Designing a nanobody against a Listeria minor capsid protein

The target was a minor capsid protein from Listeria: MRLPKIPKNMLVDTFVYEEFIDEDRYGKATYKAPVLVKYVRIDRTLAFSRDASETKIMANATIYCYADHTTPFPAFIERSKITYDEKEAILQSASSFSHPYRAETWSYELKVI

The starting nanobody, numbered sequentially along its chain, was: QVQLQESGGGLVQAGGSLRLSCAASGNINDDTQLGWYRQAPGKEREFVAGILDGITLYADSVKGRFTISRDNAKNTVYLQMNSLKPEDTAVYYCAALDLVTGVRYWGQGTQVTVSS

The two are predicted to dock like this:
């Protein structure tokens, strides 16, 4: 089975990625050097919870990354710092989607808050 | 392959300014992030500034004092360092990061010494 190919011209967004390393002895997060990540799509639609008792913002944006085009295409690490539209955000959830016949990640959905 | 040559280092008094230059040659393209790192004695090499596609990136410790820029015609990257402090004393390295391969290339380094 062949996975669908996403046209590169639909991937017009970029973000700055600072990969989370660890916390220092004071509990402050530490990060790797910033790198520009190119050829992604940023959906700026807020995502909300559907709890019966309350509504909470679950993500301020979702970033779609694709192995065929997104450059670089690292294994994205939750708690990493992501900067887009001159706003700093934290990678809350990194959902990876694997190729069914090749043990390799085909895409990510990155939810940031 | 990428070749990088730094220049412009030296000795300066605190509060002073220096401008570093890095001549880049070889396989430089739209996916090559250029920048500066520094390494003080006994410390790990740390990111200072980067530039790609007109987007500039800075370490928090230098934001507002240092400015990175690029002259595409000369394929040269500059680091303007203002309001220098003794803690800015380090060997400064020009770096190129190939975003496709993840390979980093380094220059030879240039010494910056800030005296009180």
């Amino acid at each position: 089975m062949r996975l669908p190919k996403i046209p590169k011209n639909m991937l017009v967004d970029t973000f700055v990625y600072e990969e989370f390393i660890d916390e220092d002895r004071y509990g402050k997060a530490t990060y790797k050097a910033p790198v520009l990540v190119k050829y992604v799509r940023i959906d700026r639609t807020l995502a909300f919870s559907r709890d019966a008792s309350e509504t909470k913002i679950m993500a301020n944006a979702t970033i779609y990354c694709y192995a065929d085009h997104t450059t670089p295409f690292p294994a994205f690490i939750e708690r990493s710092k992501i900067t887009y539209d001159e706003k700093e955000a934290i990678l809350q959830s990194a959902s990876s989607f694997s190729h069914p016949y090749r043990a390799e990640t085909w895409s990510y959905e990155l939810k940031v808050i | 392959q990428v070749q990088l040559q730094e220049s412009g280092g030296g000795l300066v008094q605190a509060g002073g300014s220096l401008r570093l230059s890095c001549a880049a040659s070889g396989n430089i393209n739209d996916d090559t992030q250029l920048g500066w790192y520094r390494q003080a004695p006994g410390k790990e090499r740390e990111f200072v500034a980067g530039i790609l596609d007109g987007i500039t990136l800075y370490a928090d410790s230098v934001k507002g004092r240092f400015t990175i820029s690029r002259d595409n015609a000369k394929n040269t990257v500059y680091l303007q360092m203002n309001s220098l402090k003794p803690e800015d004393t380090a060997v400064y390295y020009c770096a190129a990061l190939d975003l496709v391969t993840g390979v980093r290339y380094w220059g030879q380094g240039t010494q910056v010494t800030v005296s009180s």

All structures and binding effects here are computed estimates that would need confirming by experiment.

The first mutant combined D30A in CDR1 with L97F in CDR3. The binder's D30 hydrogen-bonded through its backbone to target K38, and L97 lay against target V35. The predicted interface was worse than that of the parent sequence. Both contacts survived, so they do not explain the decline.

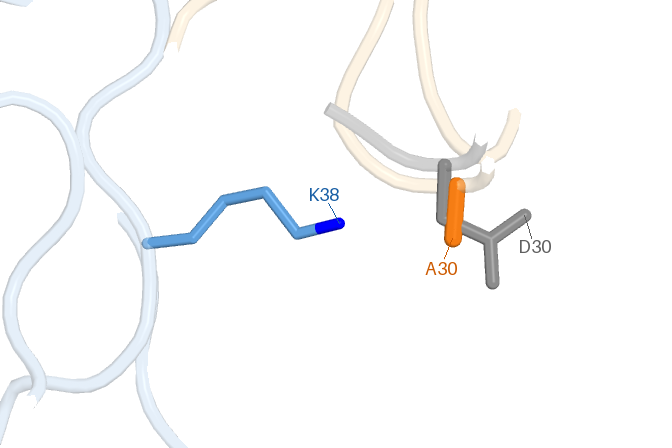
D30A near target K38, with the old side chain gray, the new one orange and the target blue. In every panel, a dashed line is a polar contact in that particular model; a bond that most other predictions lack is treated as absent in the text.

D31S and L97S replaced the CDR1 aspartate that formed a salt bridge with target K38 and the leucine beside target V35. This binder was predicted to stick far less tightly, and no reliable pose emerged. Serine cannot pair charges with lysine, which may have contributed.

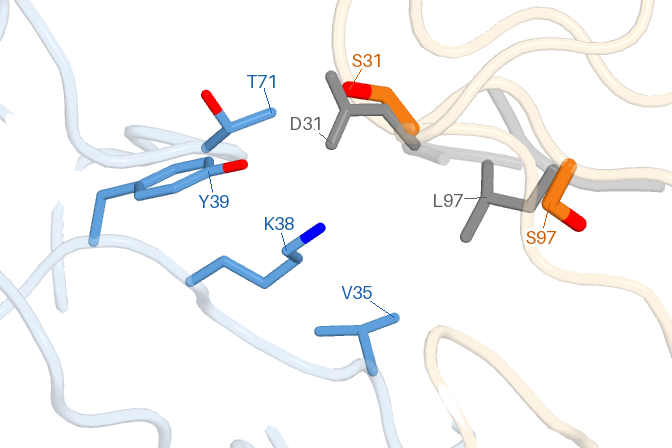
D31S and L97S with target V35, K38, Y39 and T71.

Next came I55V in CDR2 and R104M in CDR3. I55 rested on target L36, while R104 had no consistent contact. Binding was predicted to improve, and this mutant became the parent sequence. The smaller valine still reached L36, and M104 likewise made no lasting contact, leaving the source of the gain unclear.

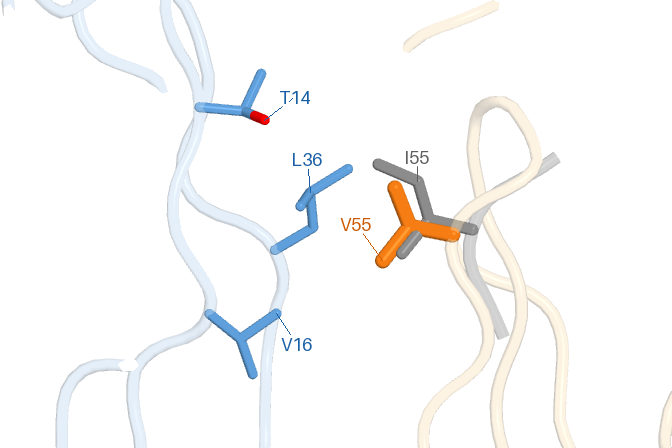
I55V with target T14, V16 and L36.

L57M changed a CDR2 residue lying against target V16 and P34, and L97N one that now only grazed target V35. Together they improved the predicted affinity, and both were carried into the parent sequence. M57 extended its contacts to V35, perhaps because flexible methionine follows this nonpolar surface well, while N97 remained peripheral. The binder's D31 also gained a hydrogen bond to target Y39, and its L99 reached V35. Neither substitution can take sole credit.

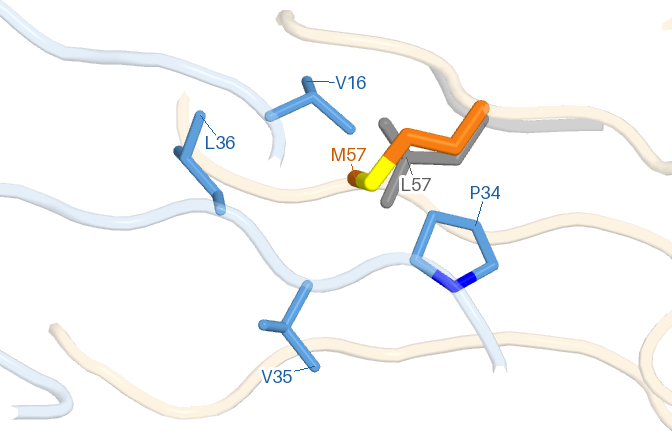
L57M with target V16, P34, V35 and L36.

Q33R and V55F altered the CDR1 glutamine that hydrogen-bonded to the backbone of target P34 and L36, and the valine on L36. Binding was expected to fall sharply relative to the parent sequence. The model could not place this mutant convincingly, possibly because the larger side chains crowded the surface around L36.

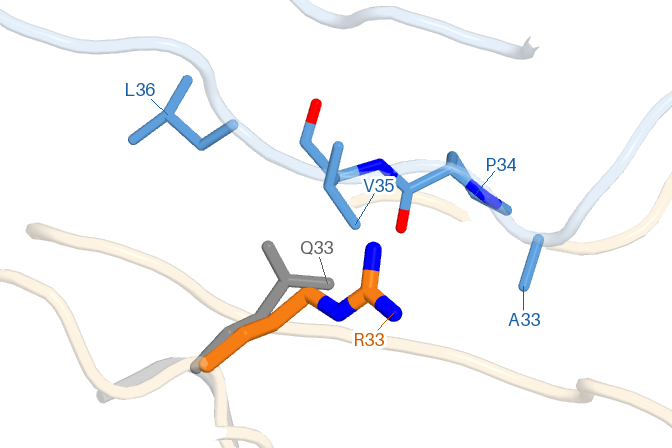
Q33R laid onto the parent pose, with target A33, P34, V35 and L36.

D31T was paired with V55T. D31 held target K38 by a salt bridge, hydrogen-bonded to target Y39 and leaned on Y39 and T71, while V55 touched target L36. The pair appeared highly unfavorable to predicted binding. The binder shifted, T31 lost steady contact, and Q33 lost its bond to the L36 backbone. T55 kept L36 and added a hydrogen bond to K38, apparently a poor substitute for the aspartate's interactions.

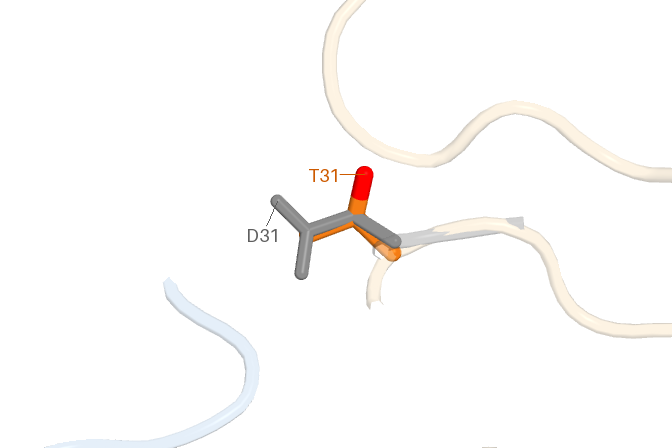
D31T, with the parent laid onto the new pose and no target residue close enough to draw.

Q33T and V55R revisited the glutamine bonded to the target backbone and the valine against target L36. The modelled interface was far worse than the parent's, with no dependable pose. Threonine may be too short to replace glutamine, and arginine would bring a long, charged side chain to a hydrophobic contact.

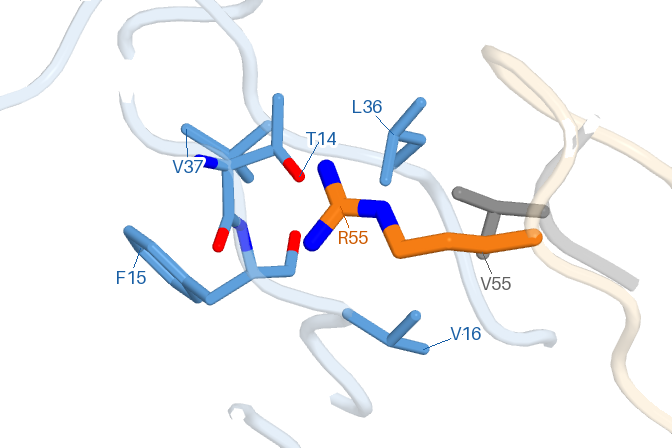
V55R laid onto the parent pose, with target T14, F15, V16, L36 and V37.

Another mutant joined D31T to M57V, changing the partner of target K38, Y39 and T71 and the methionine spanning target V16, P34 and V35. It was predicted to hold the target much less tightly. T31 kept only T71, and both V57 and the binder's L99 lost V35. The binder's D30 took over the bonds to K38 and Y39, evidently without making up for the losses.

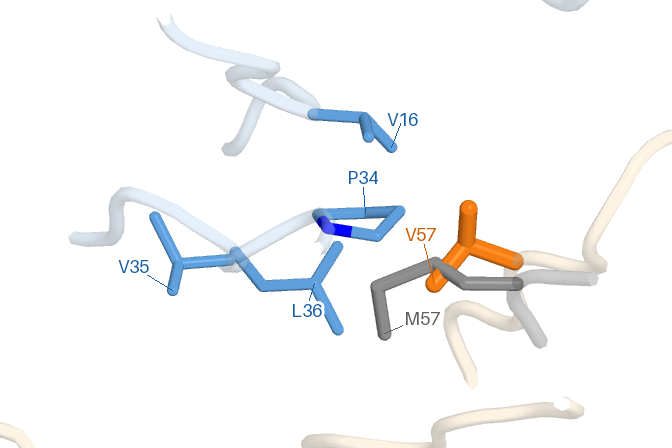
M57V with target V16, P34, V35 and L36.

D53M and M57W both fell in CDR2, where D53 formed its own salt bridge with target K38 and M57 covered target V16, P34 and V35. The prediction was greatly weakened binding, and no credible pose was found. Losing the charge pair, adding a bulky indole ring, or both could have been responsible.

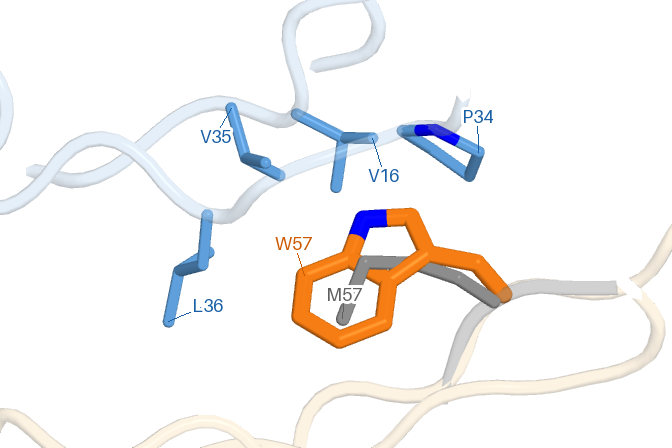
M57W laid onto the parent pose, with target V16, P34, V35 and L36.

In CDR1, D30Q and Q33N changed the residue whose backbone bonded to target K38 and the one that bonded to the backbone of target P34 and L36. Computed affinity was badly compromised, and the binder's placement became uncertain. Asparagine keeps glutamine's amide but is one carbon shorter, so reach may matter, although D30Q could also have been at fault.

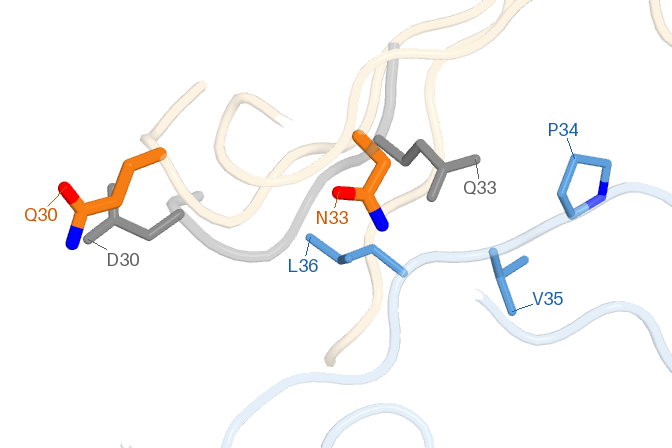
Q33N and D30Q laid onto the parent pose, with target P34, V35 and L36.

D30P and L52N replaced that same partner of target K38 and a CDR2 leucine nestled against target L36 and K38. Binding was expected to drop steeply. The pose moved, neither new residue held a steady contact, and the binder's D31 lost its bonds to K38 and Y39. Proline may have distorted the loop, and polar asparagine is a poor stand-in for leucine's hydrophobic packing.

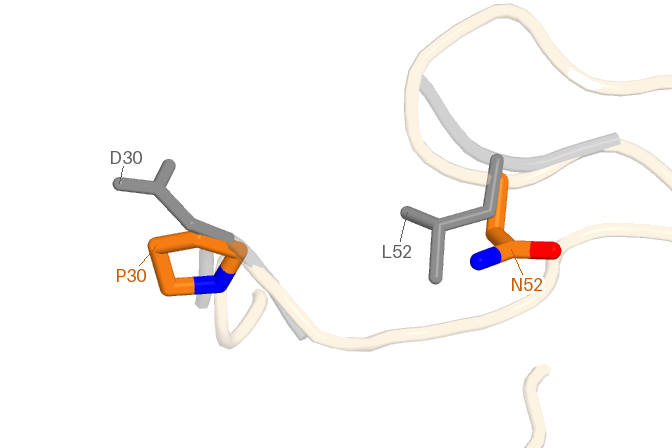
L52N and D30P, with the parent laid onto the new pose and no target residue close enough to draw.

D31Q came with L99A, changing the aspartate at target K38, Y39 and T71 and a CDR3 leucine resting on target V35 and P72. In the model, this seemed very unfavorable to binding. Q31 only brushed K38 and T71, A99 hardly reached P72, and the binder's D30 lost its backbone bond. The likely costs were the missing charge and the reduced nonpolar surface.

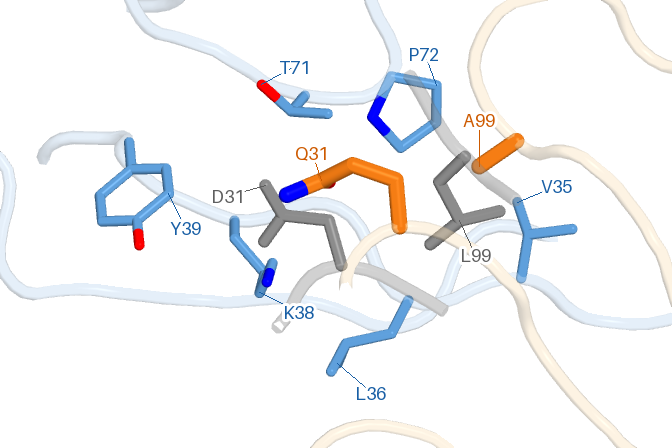
D31Q and L99A with target V35, L36, K38, Y39, T71 and P72.

L52F and L99I exchanged the leucine on target L36 and K38 and the leucine on target V35 and P72. The predicted interface was much worse than the parent's. F52 kept its partners and I99 traded V35 for target T71, but the binder's D30 and D31 lost their bonds to K38 and Y39. Binder D60 also came near the like-charged target E88. Side-chain shape therefore seemed to matter even among hydrophobic residues.

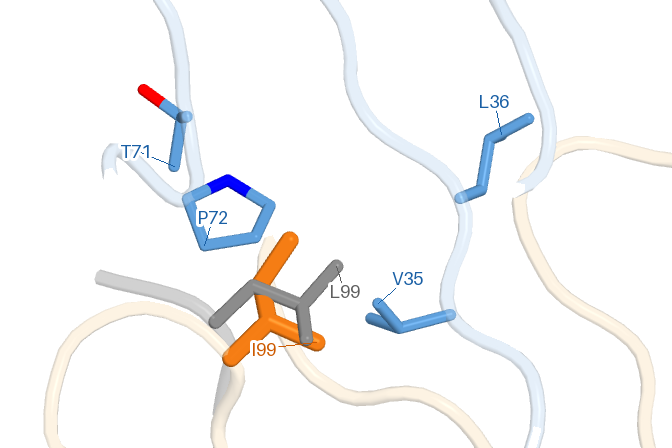
L99I with target V35, L36, T71 and P72.

D30H and V100K changed the backbone partner of target K38 and a CDR3 valine that lightly touched target T71. The mutant was predicted to bind far more loosely. In a shifted pose, H30 had no stable contact and K100 just grazed target F73. The binder's D31 lost its bonds to K38 and Y39, a plausible reason for the decline.

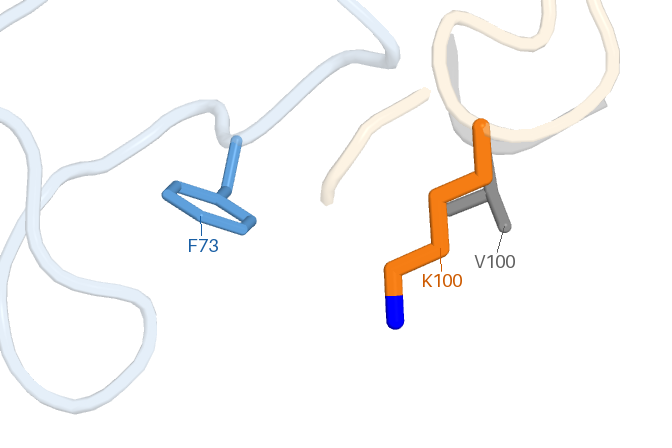
V100K near target F73, with the parent laid onto the new pose.

M57W was tried with L99V, changing the methionine on target V16, P34 and V35 and the leucine on target V35 and P72. Predicted binding weakened greatly. W57 traded V35 for target L36, and V99 kept only P72. Binder D30 and D31 again lost their bonds to K38 and Y39, and binder D60 approached target E88. Altered packing around V35 may have unsettled the neighboring polar contacts.

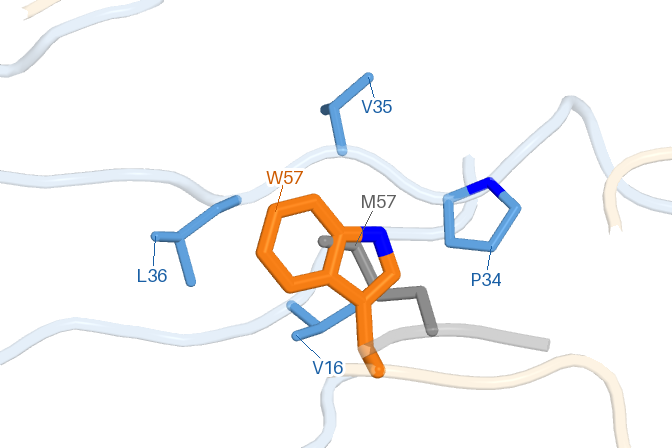
M57W with target V16, P34, V35 and L36.

D31S and L52F replaced the aspartate bonded to target K38 and Y39 and the leucine against target L36 and K38. Predicted affinity was compromised, though less severely than in the preceding mutant. The binder shifted, leaving S31 without steady contact and moving F52 onto target V35, T71 and P72. That new packing may have partly offset the lost CDR1 bonds.

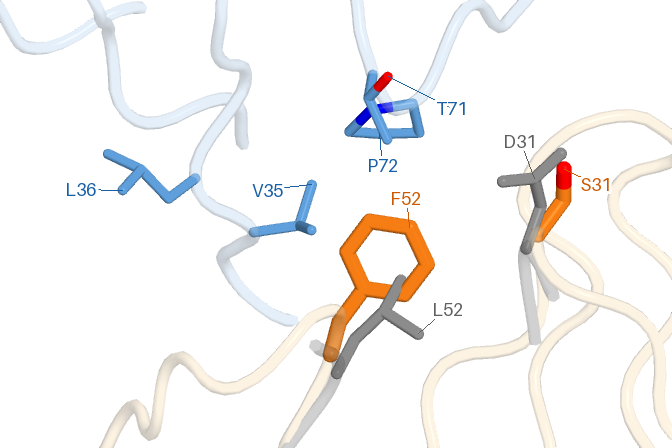
L52F and D31S with target V35, L36, T71 and P72, the parent laid onto the new pose.

The best design overall carried I55V, L57M, L97N and R104M. It had a confidently modelled interface and was predicted to bind far better than the starting nanobody: QVQLQESGGGLVQAGGSLRLSCAASGNINDDTQLGWYRQAPGKEREFVAGILDGVTMYADSVKGRFTISRDNAKNTVYLQMNSLKPEDTAVYYCAANDLVTGVMYWGQGTQVTVSS

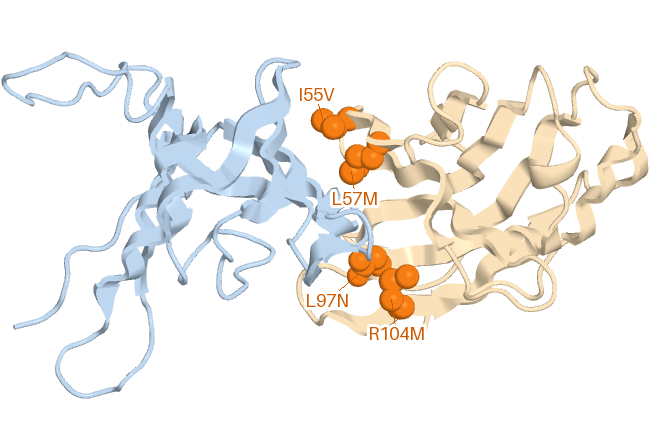
The final complex, with the target pale blue, the binder pale orange and the changed side chains as orange spheres.

Against this target, the predictions favor acidic side chains around its K38, supplied by binder D31 and D53, with D31 also bonding to target Y39 and the D30 backbone adding support. They favor glutamine at binder position 33 to reach the backbone of target P34 and L36. The nonpolar surface appears to want moderately sized hydrophobic partners: binder L52 and V55 on target L36, M57 across target V16, P34 and V35, and L99 on target V35 and P72. Framework residues Y37 and F47 add aromatic packing on target A33.

Because substitutions came in pairs, these preferences remain inferences. The predictions argue against removing the binder's aspartates at 30, 31 or 53, replacing Q33, placing bulky aromatics at 52, 55 or 57, putting polar groups at 52 or 55, and shortening or reshaping L99.